Q: Which surface of the target does the binder cover? The target is a bacterial SnoaL-like protein, and the binder is a nanobody.

Target sequence: MAVDLSKLSNPKVKAAITALQNGDLKGWFALFSENVAFYDDGNQVQFNNFFKKAFGHERFISIDAVEDNGLSVYGDFHSDQWGDFKTVFKFQIDKSGKISRLDIGQAYESGV

Starting nanobody sequence: EVQLVESGGGLVQPGGSLTLSCAASGFTSIFNRMAWYRQAPGKKRELVAGILLYGSTNYMDSVKGRFTISRDNAKNSVYLQMNSLRAEDTAVYYCAASKGFFSPTDAYWGQGTLVTVSS

Predicted structure:
């Protein structure tokens, strides 16, 4: 069943999550700056290598909440390798309109 | 060098219980993710249960309510309590671990421990 993306209010974030859900690796990379900073549970990781391996194997199974003016996306996330976990994607968008930073990691239930 | 060593496998009757253990050595930091896999002869390896550093867990549908994954971060160890065992649970069980949230190529794997469920 297709995941409901209607909560995604930021156009760049929605485009990125759409590319992830559809396995569109080329579309995903086109949204990010050349020197994007990428963190996995707080550990800096090589962005291109990570997502080349992740696409087709990892995706949201639900979008539960969106915070920080559309830049923080919370949901249940599936990994073929590690299973399903509550996860957050936190985006930063630079002045050119490209995504310049992505933090992914474990999420806890929102406090407010 | 990082090593994961599984133990606790064996022969058990249907309805019985086993506890699998996996101890990590040669690693100076705590793994963010640990998991148990299994592989039956002639079948693809499948994820049985996963656990994150702070205790969040997941299970494959057929083991929910029967298996419990847990971890001891001080010992860098992960456990699988297997109850109400069935013949379909017969497999080699593997421990896997990673520092990152996703990391298929960075995962460390144990050698496996055989579980046989037979009357």
């Amino acid at each position: 069943m297709a995941v409901d993306l209607s909560k995604l209010s930021n156009p760049k974030v929605k485009a990125a999550i759409t590319a992830l859900q559809n396995g569109d690796l080329k579309g995903w990379f086109a949204l990010f700056s050349e020197n994007v900073a990428f963190y996995d549970d707080g550990n800096q990781v090589q962005f291109n290598n990570f997502f080349k391996k992740a696409f087709g194997h990892e995706r949201f199974i639900s979008i539960d909440a969106v915070e920080d003016n559309g830049l923080s996306v919370y949901g249940d996330f599936h990994s073929d390798q590690w299973g399903d976990f509550k996860t957050v994607f936190k985006f930063q968008i630079d002045k050119s309109g490209k995504i310049s930073r992505l933090d992914i990691g474990q999420a806890y239930e929102s406090g407010v | 060098e990082v090593q994961l060593v599984e133990s606790g496998g064996g022969l058990v009757q249907p309805g019985g219980s086993l506890t699998l253990s996996c101890a990590a050595s040669g690693f100076t930091s705590i793994f963010n993710r640990m998991a148990w896999y299994r592989q039956a002869p002639g079948k693809k390896r499948e994820l049985v249960a996963g656990i994150l550093l702070y205790g969040s867990t997941n299970y494959m549908d057929s083991v929910k309510g029967r298996f419990t994954i847990s971890r001891d971060n001080a010992k860098n160890s992960v456990y699988l309590q297997m109850n109400s065992l069935r013949a379909e649970d017969t497999a080699v069980y593997y421990c896997a671990a990673s520092k990152g949230f996703f990391s298929p190529t960075d995962a460390y794997w144990g050698q496996g421990t055989l579980v046989t469920v037979s009357s």

A: It covers several strands, the loops beside them and part of a helix. Numbering runs sequentially along each chain, with no antibody scheme. The target's Trp82 lies against the binder's Arg33, Ala35, Leu47, Ala96, Ser98 and Ala107. CDR2 rests on the target's Phe85 and Gln106, while Phe101 and Phe102 of CDR3 both reach its Phe77. All structures and binding outcomes here are computed estimates, and none is measured.

Q: How does the candidate Ala96Leu + Ser98Val + Thr105Asp + Ala107Gln fare?

A: It is predicted to weaken binding, so the starting design remains the baseline, the best design so far. In CDR3, the small Ala96, Ser98 and Ala107 sit against the target's Trp82, and Thr105 hydrogen-bonds to the target's Lys53. The candidate has no reliable modelled pose. Larger side chains may crowd the tryptophan, but no single substitution can be blamed.

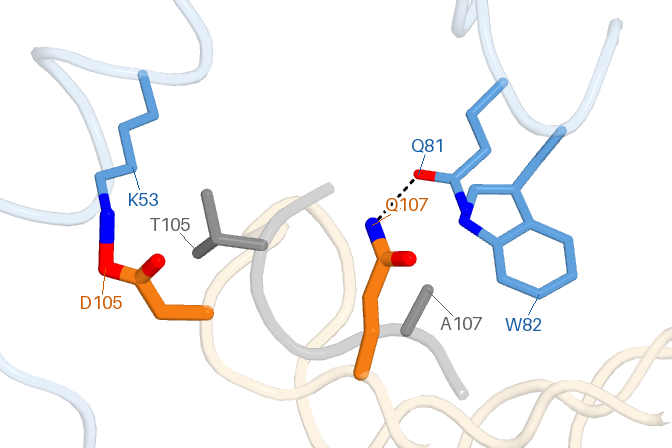
Thr105Asp and Ala107Gln, with old side chains in gray, new ones in orange, and the target's Lys53, Gln81 and Trp82 in blue. The close-ups each come from a single predicted structure, whose polar contacts are dashed; a bond that most other predictions lack is treated as absent in the text.

Q: What about Leu52Ala, in CDR2?

A: It ranks about level and is not carried forward. Alanine touches the target's Phe85 and Gln106 as leucine does, suggesting that the extra bulk is dispensable. Elsewhere, binder Arg33 gains contact with Phe85 and binder Tyr54 makes a backbone hydrogen bond to Gln106, while framework Tyr37 stops packing against the target's Gln81.

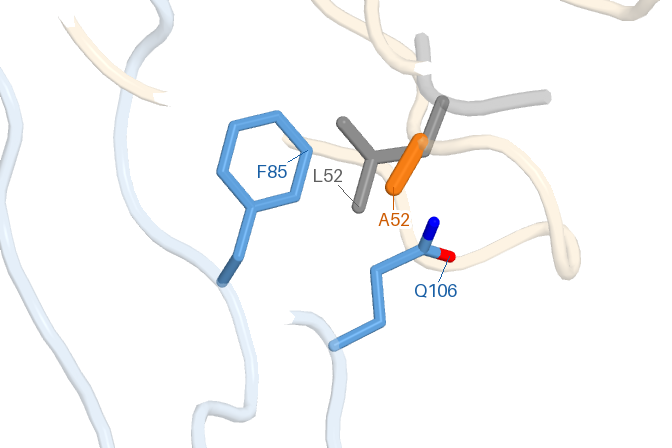
Leu52Ala beside the target's Phe85 and Gln106.

Q: And Asn32Tyr + Ile51Leu + Leu53Gln + Phe101Leu?

A: That is a predicted loss, and the baseline stays. Binder Asn32, Ile51 and Leu53 only graze the target, whereas Phe101 lies against the target's Phe77, Thr87, Gly105 and Gln106. Losing that ring is a plausible cause, but it is not isolated, and the new complex is too uncertain to supply contacts.

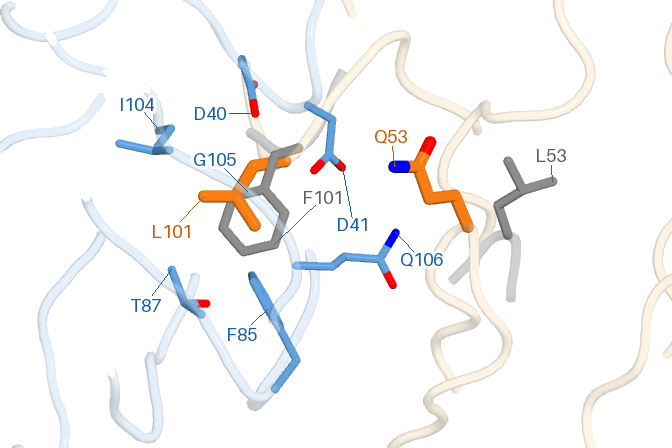
Phe101Leu and Leu53Gln with target residues including Asp40, Thr87, Gly105 and Gln106.

Q: What does Asn32Ser + Arg33Leu do in CDR1?

A: It is predicted to strengthen binding and becomes the baseline. Ser32 hydrogen-bonds to the target's Asp41, which asparagine only brushes. Leu33 keeps arginine's contact with the target's Trp82, offering the ring an uncharged, nonpolar neighbour. Either change might outweigh the packing lost between binder Tyr37 and target Gln81, and between binder Asn58 and target Gly83.

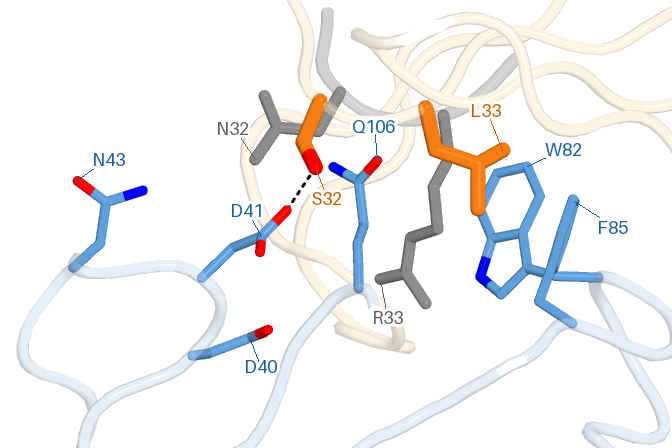
Arg33Leu and Asn32Ser near the target's Asp41, Asn43, Trp82 and Phe85.

Q: How does Ser32His compare?

A: It is predicted to be tolerated without a gain, so serine stays. Histidine keeps the hydrogen bond to the target's Asp41 and also leans against that residue. Both side chains can donate a hydrogen bond to a carboxylate, which may matter more here than size.

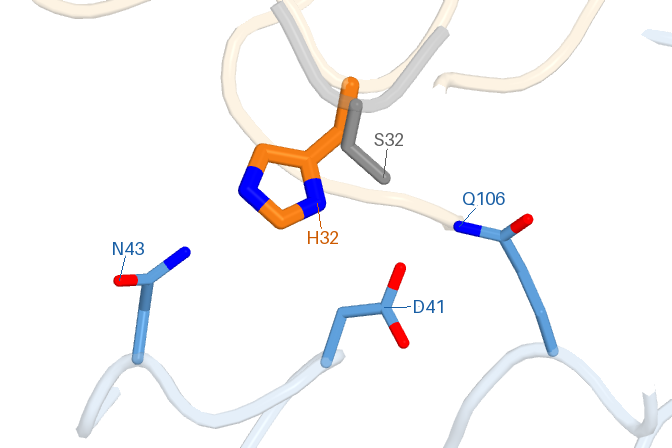
Ser32His with the target's Asp41, Asn43 and Gln106.

Q: What happens with Asn58Tyr?

A: It is expected to hurt and is set aside. Asn58, in CDR2, hydrogen-bonds to the backbone of the target's Trp82 and Asp84 and touches its Phe85. The tyrosine candidate cannot be placed with confidence. Presumably a long aromatic side chain cannot reproduce the bonds of a compact amide, which both donates and accepts.

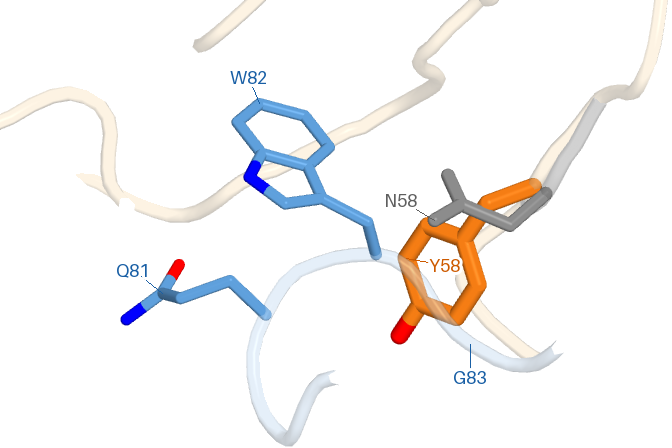
Asn58Tyr, with the old binder laid onto the new pose, near the target's Gln81, Trp82 and Gly83.

Q: And Phe102Lys, in CDR3?

A: It ranks lower, leaving the baseline unchanged. There, Phe102 nestles among the target's Glu58, Phe77, Ser79, Trp82 and Phe85. No dependable pose emerges with lysine, but burying a charge among those rings is likely to be costly, even with a glutamate nearby.

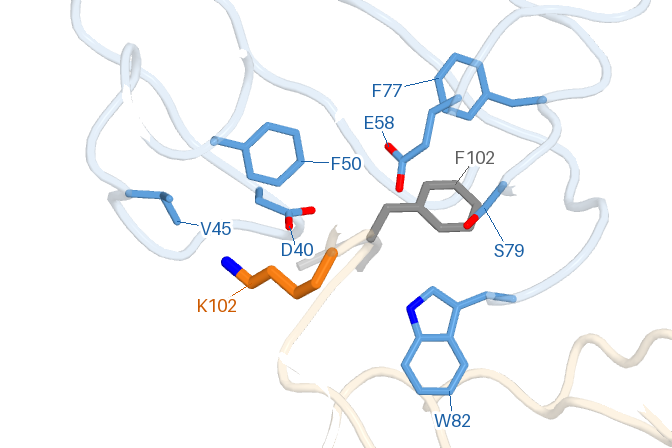
Phe102Lys with target residues including Phe50, Glu58, Phe77 and Trp82.

Q: What about its neighbour, with Ser103Asp?

A: This is a predicted gain, and it is carried forward. Serine scarcely reaches the target's Asp40, Phe50 and Trp82, while aspartate rests against Phe50. Binder Tyr54 also gains contact with target Gln106, and binder Pro104 with target Ala54. The added packing may help, but the new carboxylate sits close to Asp40, where repulsion is expected, so the contacts explain the result only partly.

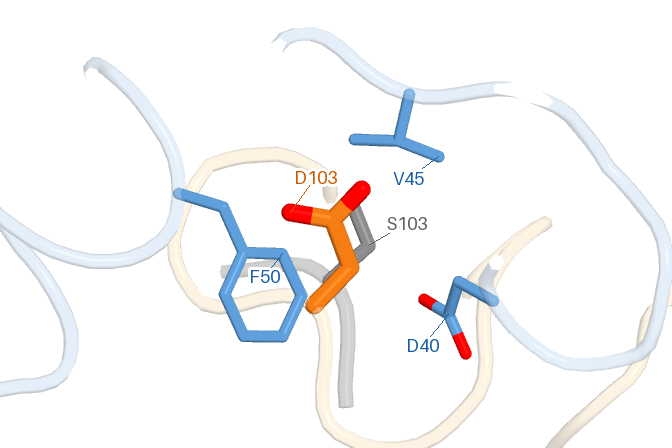
Ser103Asp beside the target's Asp40, Val45 and Phe50.

Q: How does Phe102Met fare?

A: It is expected to help and joins the baseline. Methionine retains contact with the target's Phe77, Ser79 and Phe85, and trades its Trp82 for its His78. Binder Asp103 gains a backbone hydrogen bond to Trp82, and binder Pro104 meets the target's Glu58. Given the lysine result, this site seems to suit a nonpolar side chain, and a flexible one may let the loop settle better.

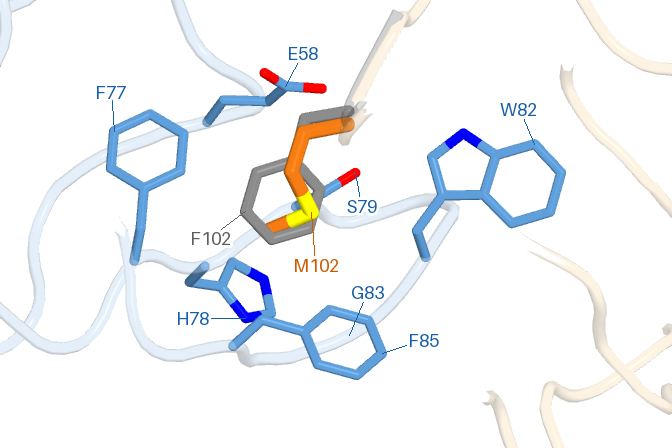
Phe102Met among the target's Phe77, His78, Ser79, Trp82 and Phe85.

Q: What comes of Gly50Glu + Leu53Val + Asn58Leu + Asp106Leu?

A: A large predicted loss, so none is kept. Binder Gly50, Leu53 and Asp106 make only marginal contact, but Asn58 bonds to the target's backbone, which a leucine side chain cannot do. That reading agrees with Asn58Tyr, although the other substitutions may contribute and there is no trustworthy pose to inspect.

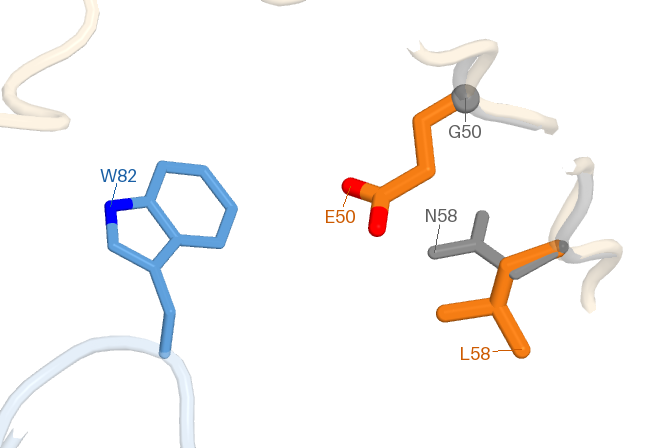
Asn58Leu and Gly50Glu near the target's Trp82, with the old binder laid onto the new pose.

Q: And Leu53Arg + Ser56Asp, both in CDR2?

A: The pair is predicted to be advantageous and makes the new baseline. Asp56 settles against the target's Phe85, which serine only skims, and framework Tyr37 gains contact with the target's Trp82. Arg53 stays at the fringe of the target's Gln106, like leucine, but also approaches its Asp41. Charge attraction may help there, though the two substitutions cannot be credited separately.

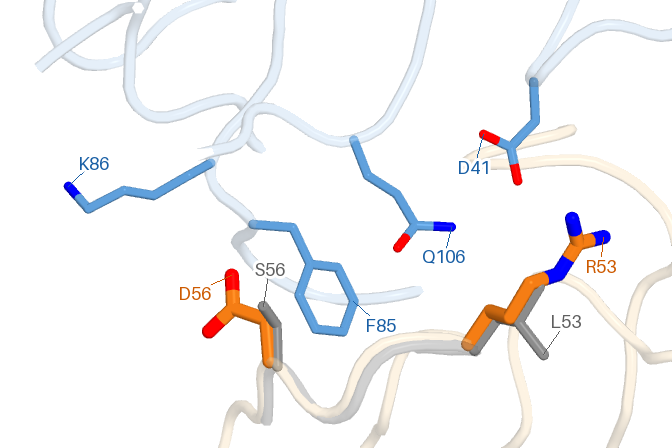
Ser56Asp and Leu53Arg with the target's Asp41, Phe85, Lys86 and Gln106.

Q: What is the prediction for Leu52Tyr + Pro104Gly?

A: It ranks far lower and is dropped. Tyr52 keeps leucine's contacts and adds a hydrogen bond to the target's Asp41. However, Pro104 lies against the target's Phe50, Lys53, Ala54 and Glu58, and glycine makes no lasting contact. The target's Trp82 also loses its packing with binder Tyr37 and its bond to binder Asp103. Glycine may leave CDR3 too loose, although the bulkier tyrosine could share the blame.

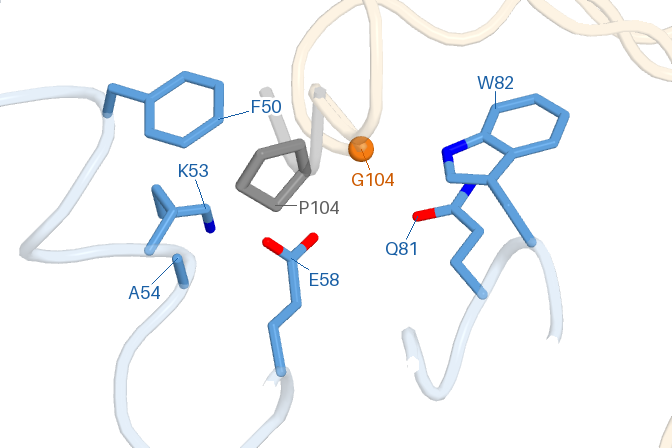
Pro104Gly with target residues including Phe50, Lys53, Ala54 and Glu58.

Q: How about Leu52Ala + Tyr54Gly + Lys99Glu + Pro104Tyr?

A: Together they are predicted to strengthen binding, and all are carried forward. Tyr104 gives up proline's contacts with the target's Phe50 and Ala54, keeps Lys53 and Glu58, reaches Asp80 and Gln81, and hydrogen-bonds to His57. Binder Gly54 replaces packing against the target's Gln106 with a backbone hydrogen bond. Ala52 preserves leucine's contacts, and Glu99 has no steady partner, where lysine only grazes the target's Asn43.

Elsewhere, binder Asp56 bonds to the backbone of target Lys86, binder Asn58 shifts its packing from target Phe85 to Gly83, and binder Tyr37 leaves target Trp82. The gain belongs to the set as a whole.

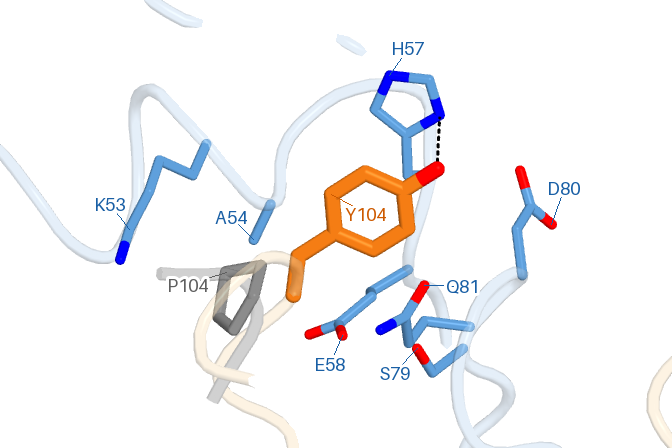
Pro104Tyr with target residues including Lys53, His57, Glu58, Asp80 and Gln81.

Q: What does Arg53Ser + Tyr104Pro do?

A: Predicted binding is essentially unchanged, so the baseline holds. Binder Arg53 by now forms a salt bridge with the target's Asp41, and serine exchanges it for a hydrogen bond to the target's Gln106. Pro104 returns to the target's Phe50, Lys53 and Ala54. Unless opposing effects cancel, both positions have alternatives, which cautions against attributing the preceding gain to tyrosine alone.

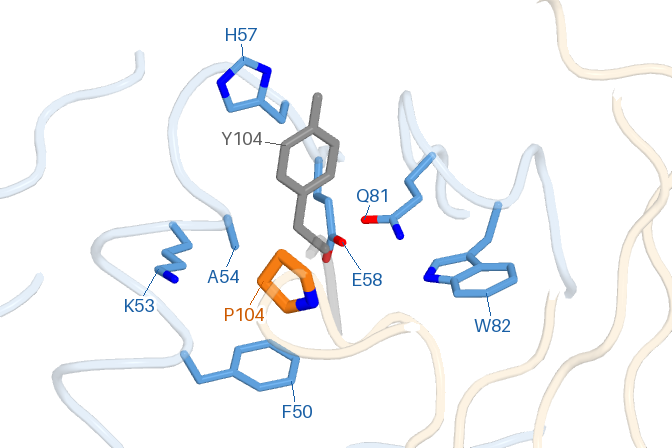
Tyr104Pro near the target's Phe50, Lys53, Ala54, His57 and Glu58.

Q: And Leu33Gln + Phe101Leu + Met102Leu + Asp103Asn?

A: This candidate is predicted to be very damaging and is not kept. Gln33 still meets the target's Trp82 but loses its Phe85, and Leu101 loses the target's Thr87. Leu102 moves from the target's His78 and Ser79 toward its Phe50, Glu58, Phe89 and Ile104. Asn103 removes the like-charge pairing with target Asp40, but also the salt bridge that Asp103 makes with target Lys53 in this baseline. Binder Ala52 loses its packing too. These losses apparently outweigh the new contacts, though their shares are unknown.

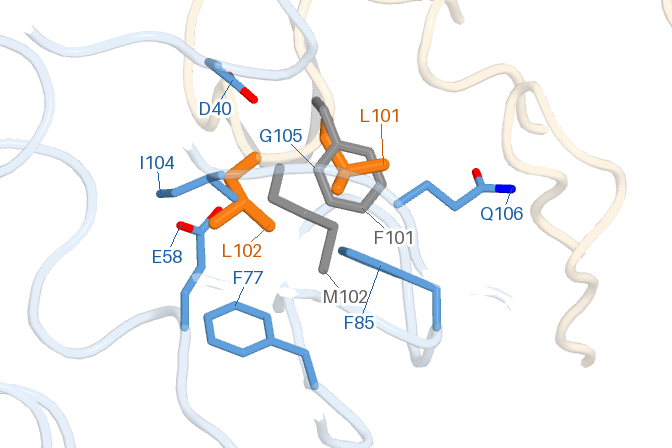
Phe101Leu and Met102Leu with target residues including Asp40, Phe77, Phe85 and Ile104.

Q: How does Ile51Leu fare on its own?

A: It is expected to hurt, so isoleucine stays. Either side chain at this CDR2 position hardly meets the target's Phe85, and the only addition is a contact between binder Asp56 and target Tyr108. The contacts do not explain the loss.

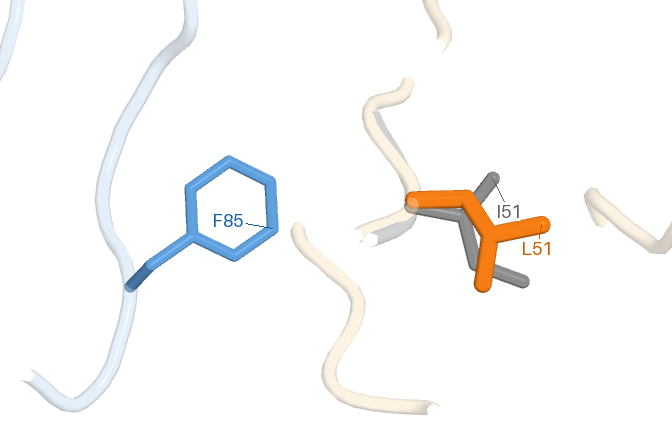
Ile51Leu beside the target's Phe85.

Q: Which design ranks highest overall?

A: The one carrying Asn32Ser + Arg33Leu + Leu52Ala + Leu53Arg + Tyr54Gly + Ser56Asp + Lys99Glu + Phe102Met + Ser103Asp + Pro104Tyr. It ranks far higher than the start, and its interface is predicted with confidence.

Final sequence: EVQLVESGGGLVQPGGSLTLSCAASGFTSIFSLMAWYRQAPGKKRELVAGIARGGDTNYMDSVKGRFTISRDNAKNSVYLQMNSLRAEDTAVYYCAASEGFMDYTDAYWGQGTLVTVSS

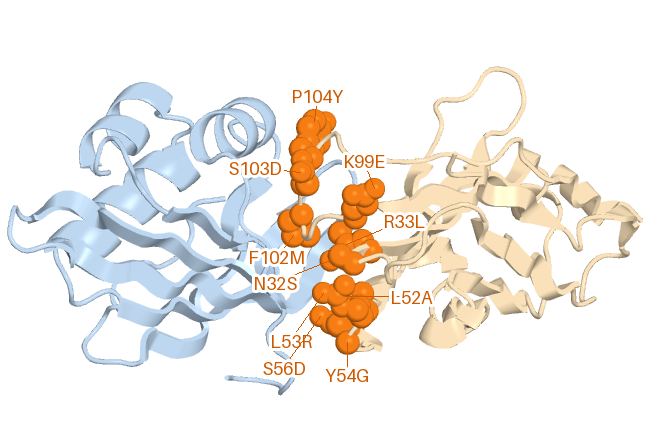
The whole final complex, with the target in pale blue, the binder in pale orange and side chains that differ from the start as orange spheres.

Q: What does this target want from a binder?

A: The predictions favor an uncharged, mostly nonpolar cradle for the target's Trp82, built from binder Leu33 and Leu47 and the small Ala35, Ala96, Ser98 and Ala107. In CDR3, they favor keeping Phe101 against the strands, with a flexible nonpolar methionine at 102, aspartate at 103, and tyrosine or proline at 104 to cover the area around the target's Lys53.

Around that core, they favor well-placed polar groups: binder Asn58 and Asp56 bonding to the target's backbone, and serine or histidine at 32 facing the target's Asp41. Alanine appears sufficient at binder position 52, while isoleucine is preferred to leucine at 51.

On the binder, they disfavor lysine at 102 and replacing Asn58. Less certainly, because the evidence comes from combined substitutions, they also argue against glycine at 104, leucine at 101 and enlarging the small CDR3 residues beside the target's Trp82.